The target was a C2 domain-containing protein from Lipomycetaceae.

Target sequence: MAEINTASKMGAGGAGPEKLGVLIAIFIKGKNLPNRRKMGKQDPYCTARIAQNAQNTKTDKRGGQTPHWDHELRFDVYDTPDSQKMKVTVLDDNDARPELIGDALIDLKPAFERSSADGYDNWHPIMFKNKYAGEIFIEMTFYAKVRGRRPS

Starting minibinder sequence: GLTPRQREVLERLAQEFVEQVIRDAGARDEDAAFDRTHAMLRAIAKELKRQGVSAERARAIVLELRQAGTALEKYLRDQ

A model of the two together, with the target as the first chain:
């Protein structure tokens, strides 16, 4: 089923890209988010994508402009150009369809370069129509494969 | 499975963290309050690892503690 699709994608004689390790990204909180609703508090959540892998945090119902998620996402990292950035989109989970609050394209190199003991914890500005739309705090820890290689 | 020593260390550090969350309740500088408690959680993770807790388990314990701290902060704000 899924394995059949994976084998077809990899082709007849080739191995897939080398797995470099696992990135743990914990989406902690947001601040200074705009309120785009006419009335009431927003219900923010995040979508995060590395390469073909997209995942969501839980929704912070009525989190408004300062949501708290405290939500761990896990990404396998491969030796490919599209594994060097994480696309993050912050959305308001409303009744009709999610509405964009803001987004960011986050460079993962600082997380890859730090030891798993230290990690890379920082605020990341998000943007809406090229204007500052608040920030999200993400803890990132990269666990490199035991072979001792780092992404390069 | 934490050892009795590891559990004792965690209980003391968790109590200090909870007390800090309570002290920071209603703080005017919310960014400074967040920085303080975040630094405590990082220090707790580091100490658990020094005591022999695996990196993965230390991370999970600290995430649970952060989640409890967030819930406590929300409760205190609603009082």
């Amino acid at each position: 089923m899924a394995e059949i699709n994976t084998a077809s994608k990899m082709g007849a004689g080739g191995a897939g890209p080398e797995k470099l390790g696992v990135l743990i990204a914990i989406f902690i909180k947001g601040k200074n988010l705009p309120n785009r609703r006419k009335m009431g508090k927003q219900d923010p959540y995040c979508t995060a994508r590395i390469a073909q892998n997209a995942q969501n945090t839980k929704t912070d119902k009525r989190g408004g402009q300062t949501p708290h998620w405290d939500h761990e996402l896990r990404f396998d990292v491969y030796d490919t150009p599209d594994s060097q950035k994480m696309k993050v989109t912050v959305l308001d989970d409303n009744d009709a369809r999610p509405e964009l609050i803001g987004d960011a394209l986050i460079d993962l190199k600082p997380a890859f370069e730090r030891s798993s003991a230290d990690g890379y914890d920082n605020w990341h500005p998000i943007m809406f129509k090229n204007k500052y739309a608040g920030e999200i705090f993400i803890e990132m820890t990269f666990y490199a494969k035991v072979r001792g290689r780092r992404p390069s | 499975g934490l050892t009795p020593r590891q559990r004792e260390v965690l209980e003391r550090l968790a109590q200090e963290f909870v007390e800090q969350v309570i002290r920071d309740a209603g703080a005017r500088d919310e960014d400074a309050a967040f920085d303080r408690t975040h630094a405590m959680l990082r220090a707790i993770a580091k100490e658990l690892k020094r005591q022999g807790v695996s990196a993965e388990r230390a991370r999970a314990i600290v995430l649970e503690l952060r989640q409890a701290g967030t819930a406590l902060e929300k409760y205190l704000r609603d009082q």

Every structure and every effect on binding described here was computed, not measured.

## Variant 1: position 31

The binder received glutamate in place of Asp31, a helix 2 residue that formed a salt bridge with the target's Lys31. The result was a large predicted loss. The longer side chain kept the bridge, so the contacts did not explain the drop.

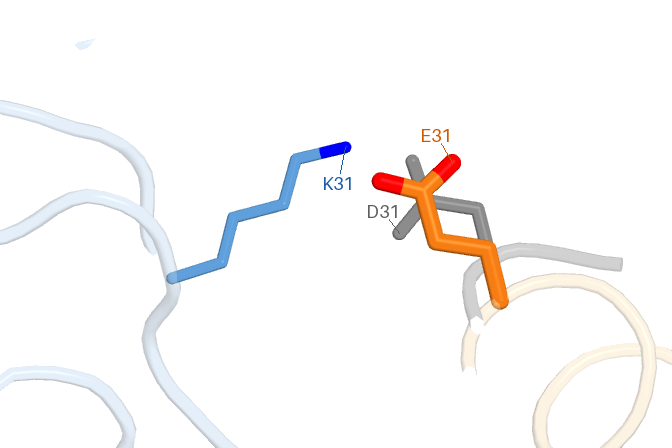
Glutamate in place of Asp31 near target Lys31, with the old side chain gray, the new one orange and target residues blue. Here and below, any dashes link polar atoms that lie close in one sampled model; some don't hold up in repeat predictions, and the text doesn't count them.

## Variant 2: position 74

Tyrosine went in place of Lys74, which paired with the target's Asp60 from helix 3. This variant ranked far worse. The binder adopted a different pose, with the tyrosine against target Val146, Arg150 and Pro151. The lost charge pair had probably helped fix its orientation.

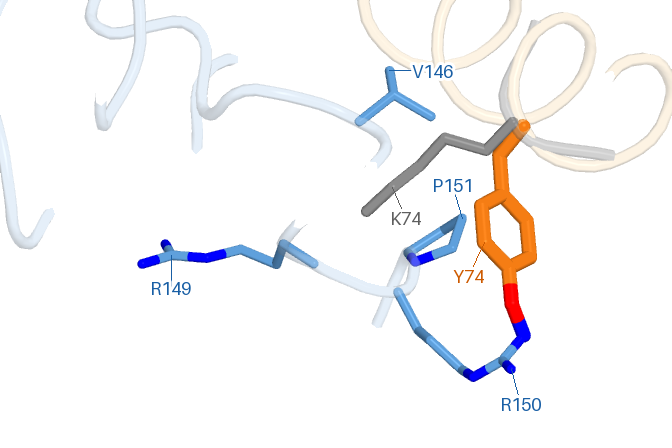
Tyrosine in place of Lys74, with target Val146, Arg149, Arg150 and Pro151 and the old binder laid onto the new pose.

## Variant 3: positions 42, 54, 55 and 59

Lysines went in place of Arg42 and Arg59, alanine in place of Ser54, and proline in place of Ala55. On the target, Arg42 had engaged Asp121 and the Asp118 backbone, and Arg59 had contacted Ile24, Glu72 and Tyr143. Ala55 grazed Tyr143, while Ser54, in a loop, had no lasting partner.

The variant was predicted to bind much more tightly and became the best design so far. Lys42 kept the arginine's partners, while Lys59 lay against target Ile26 and hydrogen-bonded to Thr141. The slimmer lysines may have fitted better, and proline may have steadied the start of helix 3, but no replacement was tested alone.

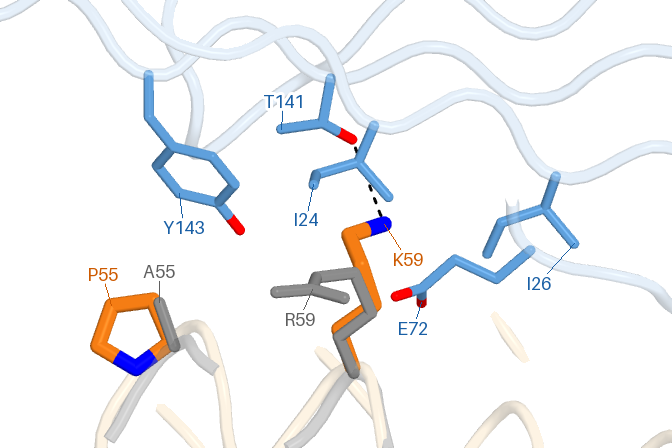
Lysine in place of Arg59 and proline in place of Ala55, with target Ile24, Ile26, Glu72, Thr141 and Tyr143.

## Variant 4: positions 34, 38, 59 and 67

This variant had tyrosine in place of Phe34, asparagine in place of His38, valine in place of Lys59 and histidine in place of Gln67. Phe34 had nestled against target Ile28, Lys29, Trp123 and Phe137. His38 had hydrogen-bonded to target Asp121 and Glu139, Lys59 to Thr141, and Gln67 to the Asp70 backbone.

A large predicted loss followed, and the binder could not be placed reliably. Disturbing a hydrophobic contact and several hydrogen bonds together was a plausible cause.

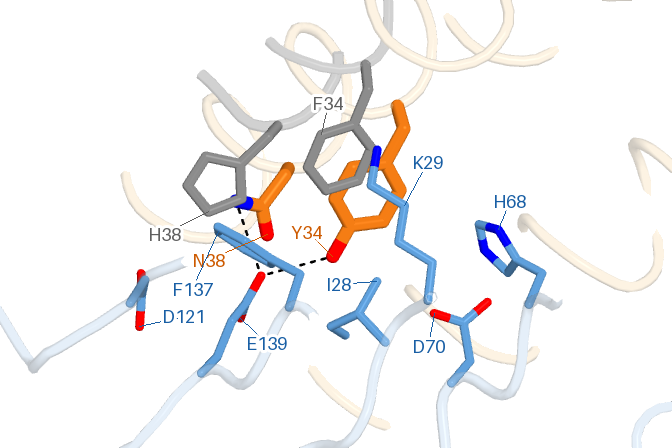
Tyrosine in place of Phe34 and asparagine in place of His38, with target residues including Ile28, Asp121 and Phe137.

## Variant 5: position 56

Tyrosine was put in place of Glu56, which formed a salt bridge from helix 3 to the target's Arg74. The ranking was essentially unchanged, and Glu56 stayed. The ring found no stable partner, suggesting that the bridge was dispensable.

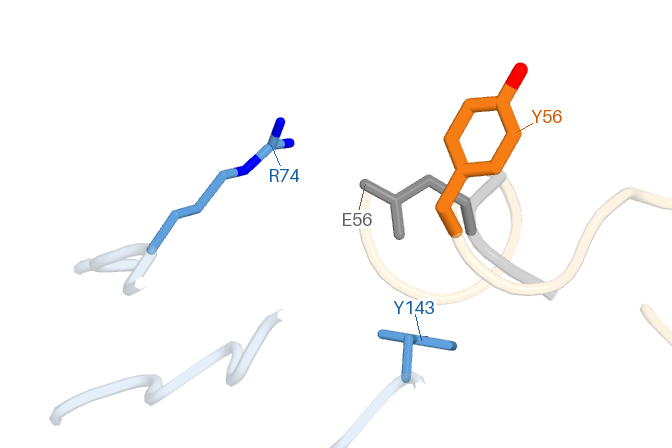
Tyrosine in place of Glu56, with target Arg74 and Tyr143.

## Variant 6: positions 49, 51 and 62

Isoleucine went in place of Lys49, glutamate in place of Gln51 and alanine in place of Val62. Only Lys49 had held the target, through a hydrogen bond to the Ala117 backbone.

The variant ranked better, and all three replacements were carried forward. None made a lasting contact, but binder Lys46 gained a salt bridge to target Asp118, and Leu63 reached target Ile26. The benefit was probably indirect, through a small adjustment of the helices.

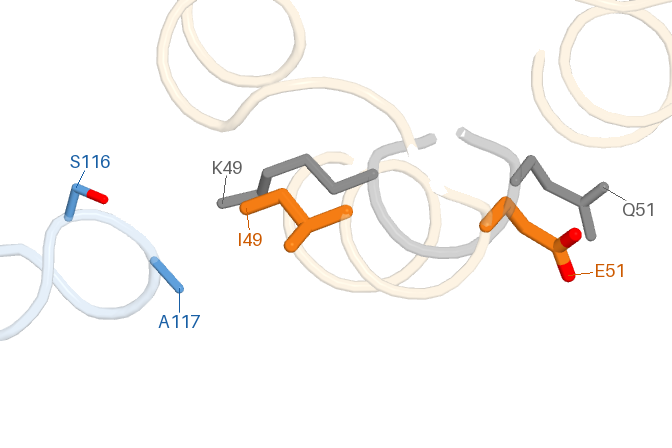
Isoleucine in place of Lys49 and glutamate in place of Gln51, with target Ser116 and Ala117.

## Variant 7: positions 34, 46, 56 and 74

Asparagine went in place of Phe34, lysine in place of Glu56, and arginines in place of Lys46 and Lys74. Phe34 had covered its hydrophobic patch, Glu56 and Lys46 had paired with target Arg74 and Asp118, and Lys74 had only brushed Asp60.

Predicted binding was much weaker. Both arginines formed salt bridges, but Asn34 reached only target Lys29, and Lys56 sat near the target's positive Arg74. Lost hydrophobic contact and charge repulsion could both have contributed.

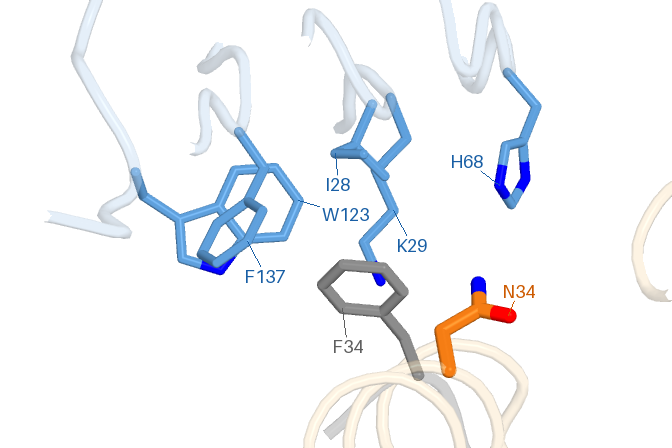
Asparagine in place of Phe34, with target Ile28, Lys29, His68, Trp123 and Phe137.

## Variant 8: positions 31, 34 and 56

The replacements were glutamate in place of Asp31, lysine in place of Phe34 and leucine in place of Glu56. Asp31 had by now only skimmed target Lys31, Phe34 occupied its patch, and Glu56 contacted target Arg74 and Tyr143.

The variant ranked far worse, with no dependable pose. A charged lysine probably suited the hydrophobic patch poorly, and Glu31 had already caused a predicted loss alone.

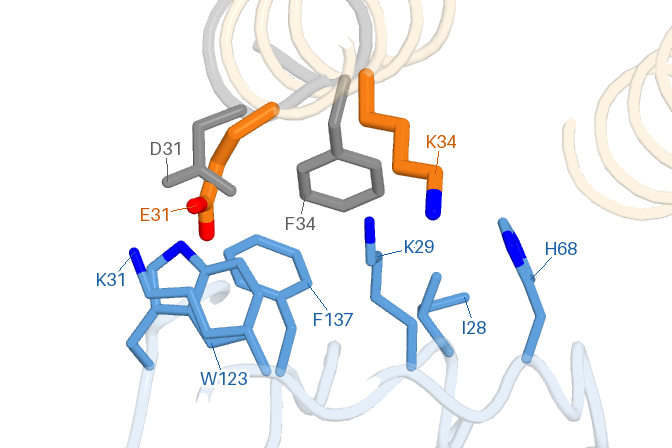
Lysine in place of Phe34 and glutamate in place of Asp31, laid onto the earlier pose, with target residues including Lys31 and Trp123.

## Variant 9: positions 42, 56 and 66

Arginine went in place of Lys42, lysine in place of Glu56 and valine in place of Arg66. The first two had paired with target Asp121 and Arg74, while Arg66 lay against Ile28 and Asp70 and bridged to Glu139.

The predicted loss was large and the placement uncertain. Valine lacked arginine's reach and charge, and Lys56 may again have been repelled.

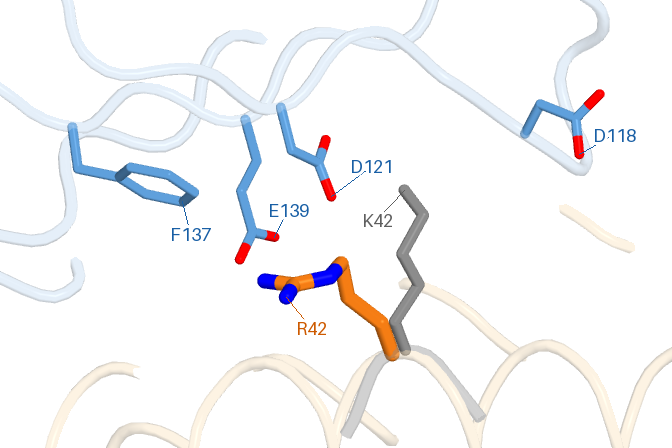
Arginine in place of Lys42, laid onto the earlier pose, with target Asp118, Asp121, Phe137 and Glu139.

## Variant 10: position 78

Alanine went in place of Asp78, which had no regular target contact at the end of helix 3. There was no appreciable predicted gain or loss, and Asp78 stayed. Alanine likewise lay outside the interface.

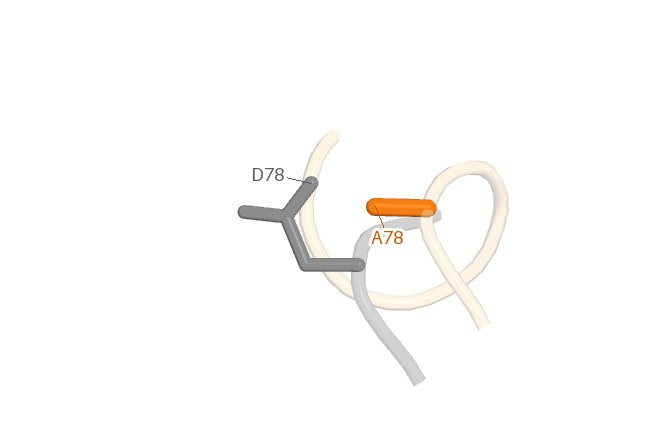
Alanine in place of Asp78, with no target residue near enough to draw.

## Variant 11: position 56

Leucine alone went in place of Glu56, the neighbor of target Arg74 and Tyr143. The variant was predicted to bind more tightly and became the best design so far.

Leu56 gave up the salt bridge but still rested on Tyr143. Binder Lys59 gained target Ile24 and a salt bridge to Glu139, which Arg66 released. An aliphatic side chain probably suited the tyrosine's surface better than a carboxylate did.

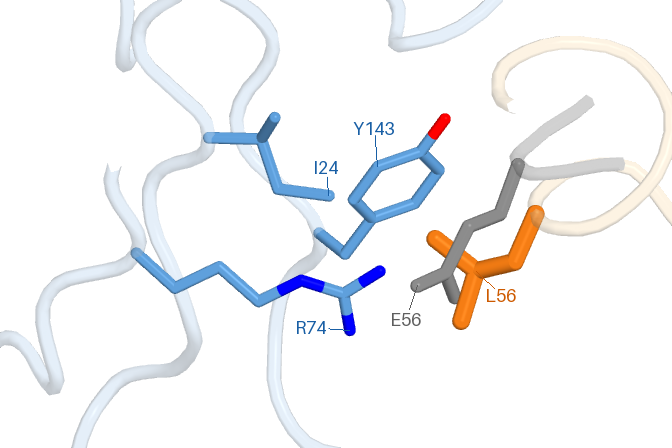
Leucine in place of Glu56, with target Ile24, Arg74 and Tyr143.

## Variant 12: positions 34, 42, 59 and 73

This variant carried methionine in place of Phe34, tyrosine in place of Lys42, arginine in place of Lys59 and valine in place of Glu73. Phe34 had filled its patch, the lysines had paired with target Asp121 and Glu139, and Glu73 had grazed His68.

It ranked far worse than the best design so far, and its pose was unresolved. Losing both the ring at 34 and the charge at 42 may have loosened helix 2.

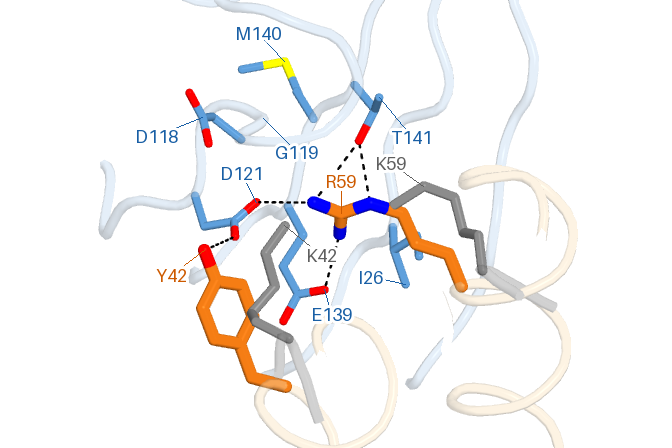
Arginine in place of Lys59 and tyrosine in place of Lys42, with target residues including Asp121, Glu139 and Thr141.

## Variant 13: position 56

Isoleucine went in place of Leu56, which rested on target Tyr143. The two ranked about equally, and leucine stayed. Ile56 touched both Ile24 and Tyr143, while Glu139 switched back to binder Arg66. Either aliphatic shape apparently served.

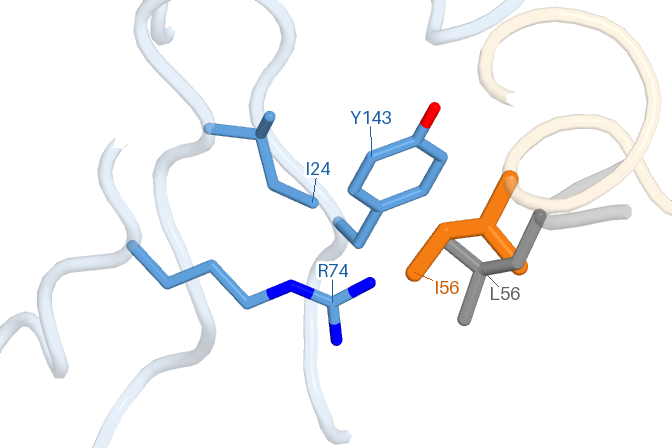
Isoleucine in place of Leu56, with target Ile24, Arg74 and Tyr143.

## Variant 14: positions 42, 55, 73 and 74

Arginine went in place of Lys42, serine in place of Pro55, threonine in place of Glu73 and tryptophan in place of Lys74. The lysines had bridged to target Asp121 and Asp60, while Pro55 and Glu73 had lightly touched Tyr143 and His68.

The variant was predicted to bind far more weakly. Arg42 kept its bridge, and Ser55 added hydrogen bonds to target Ser116 and Tyr143. However, Trp74 found no partner and binder Asp31 lost its bridge. As in variant 2, removing the charge at 74 was a likely contributor.

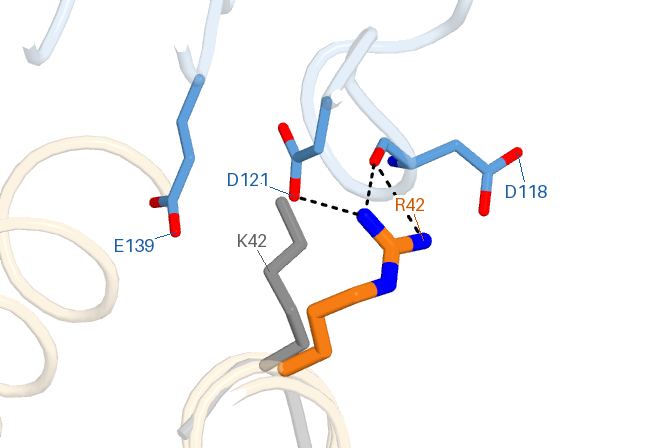
Arginine in place of Lys42, with target Asp118, Asp121 and Glu139.

## Variant 15: position 55

Isoleucine was put in place of Pro55, at the fringe of target Tyr143. Predicted binding hardly changed, and proline was retained. Ile55 contacted target Ser116, Ala117 and Tyr143, but contacts lost by binder Lys42 and Lys59 may have offset this.

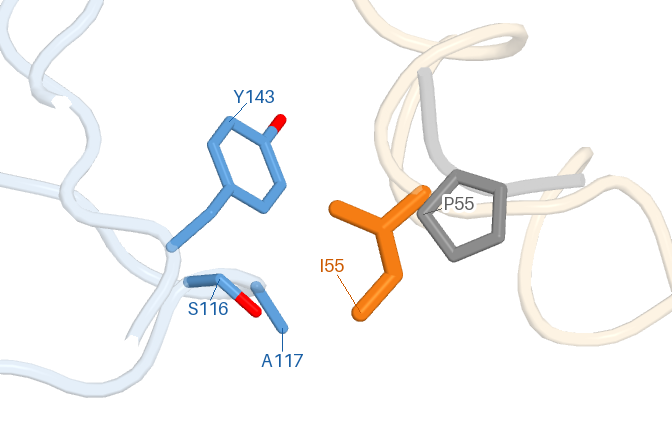
Isoleucine in place of Pro55, with target Ser116, Ala117 and Tyr143.

## Variant 16: positions 34, 42 and 59

Tyrosine went in place of Phe34 on the hydrophobic patch, and leucines in place of Lys42 and Lys59, the partners of target Asp121 and Glu139. This brought a large predicted loss and no trustworthy pose. Leucine could preserve neither salt bridge, so the tyrosine's hydroxyl could not be singled out.

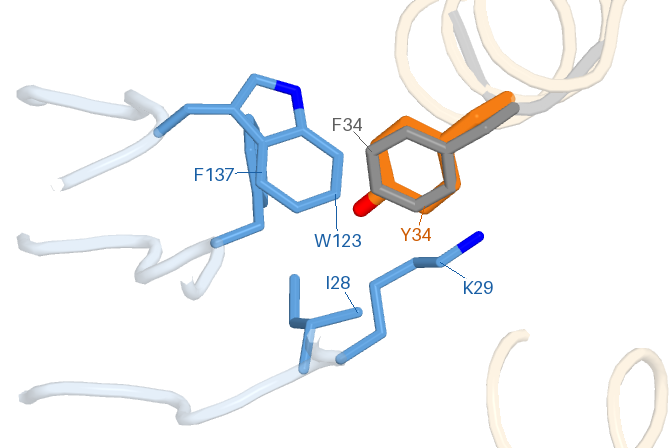
Tyrosine in place of Phe34, laid onto the earlier pose, with target Ile28, Lys29, Trp123 and Phe137.

## Variant 17: positions 34, 46, 59 and 63

Methionine went in place of Phe34, arginine in place of Lys46, glycine in place of Lys59 and histidine in place of Leu63. Phe34 had held its patch, and the others had met target Asp118, Glu139 and Asp70, respectively.

The ranking was far worse, and the binder's position was indeterminate. Glycine removed the whole side chain at 59 and may also have destabilized helix 3.

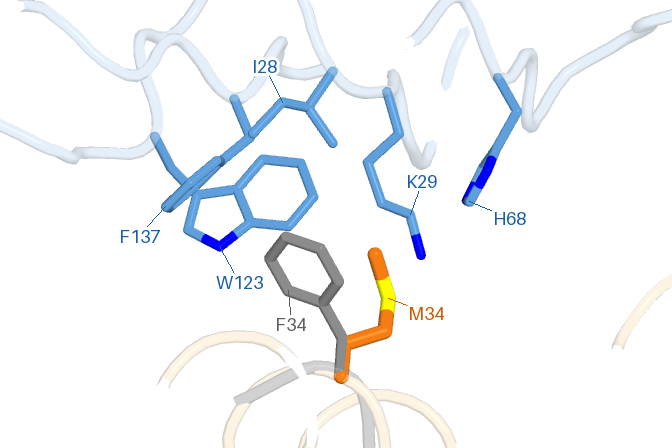
Methionine in place of Phe34, laid onto the earlier pose, with target Ile28, Lys29, His68, Trp123 and Phe137.

## Variant 18: positions 38, 46, 67 and 73

Threonine went in place of His38, phenylalanine in place of Lys46, and leucines in place of Gln67 and Glu73. His38 had contacted target Asp121 and Phe137, Lys46 had paired with Asp118, Gln67 had bonded to the Asp70 backbone, and Glu73 had brushed His68.

Much weaker binding was predicted, with no reliable arrangement of the complex. The new side chains were probably unable to replace those polar links.

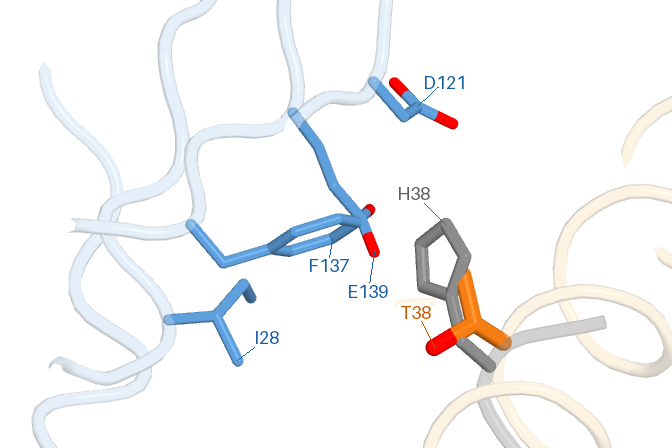
Threonine in place of His38, laid out with target Ile28, Asp121, Phe137 and Glu139.

## What the predictions favored

The best design overall was variant 11, which included the replacements from variants 3 and 6. It ranked far better than the start, with a confidently predicted interface.

Final sequence: GLTPRQREVLERLAQEFVEQVIRDAGARDEDAAFDRTHAMLKAIAKELIREGVAPLRAKAIALELRQAGTALEKYLRDQ

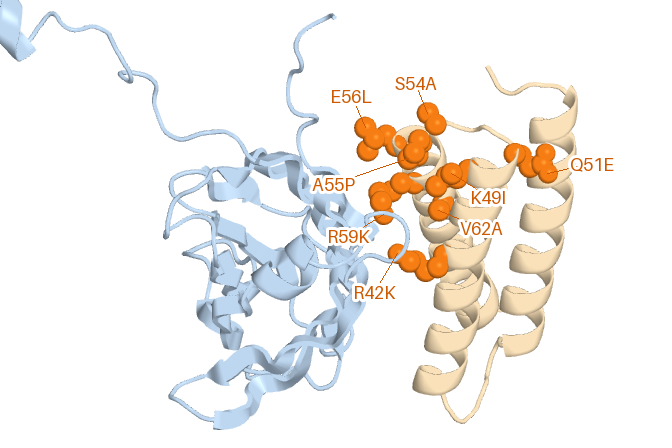
The final complex, with the target pale blue, the binder pale orange and side chains differing from the start as orange spheres.

On helix 2, the predictions favored phenylalanine at 34 against target Ile28, Trp123 and Phe137, histidine at 38 beside Asp121, and lysines at 42 and 46 facing Asp121 and Asp118. On helix 3, they favored lysine at 59 near target Thr141 and Glu139, with Leu63, Arg66, Gln67 and Thr70 gathered around target Asp70. These preferences rested on combined replacements or on contacts alone.

Single replacements gave firmer evidence for aspartate at 31, leucine or isoleucine at 56, and lysine at 74 opposite target Asp60. Positions 55 and 78 tolerated the single changes tried. The predictions argued against glutamate at 31 and aromatic residues at 74 and, less directly, against replacing Phe34, placing a positive charge at 56 or removing the charges that faced the target's acidic residues.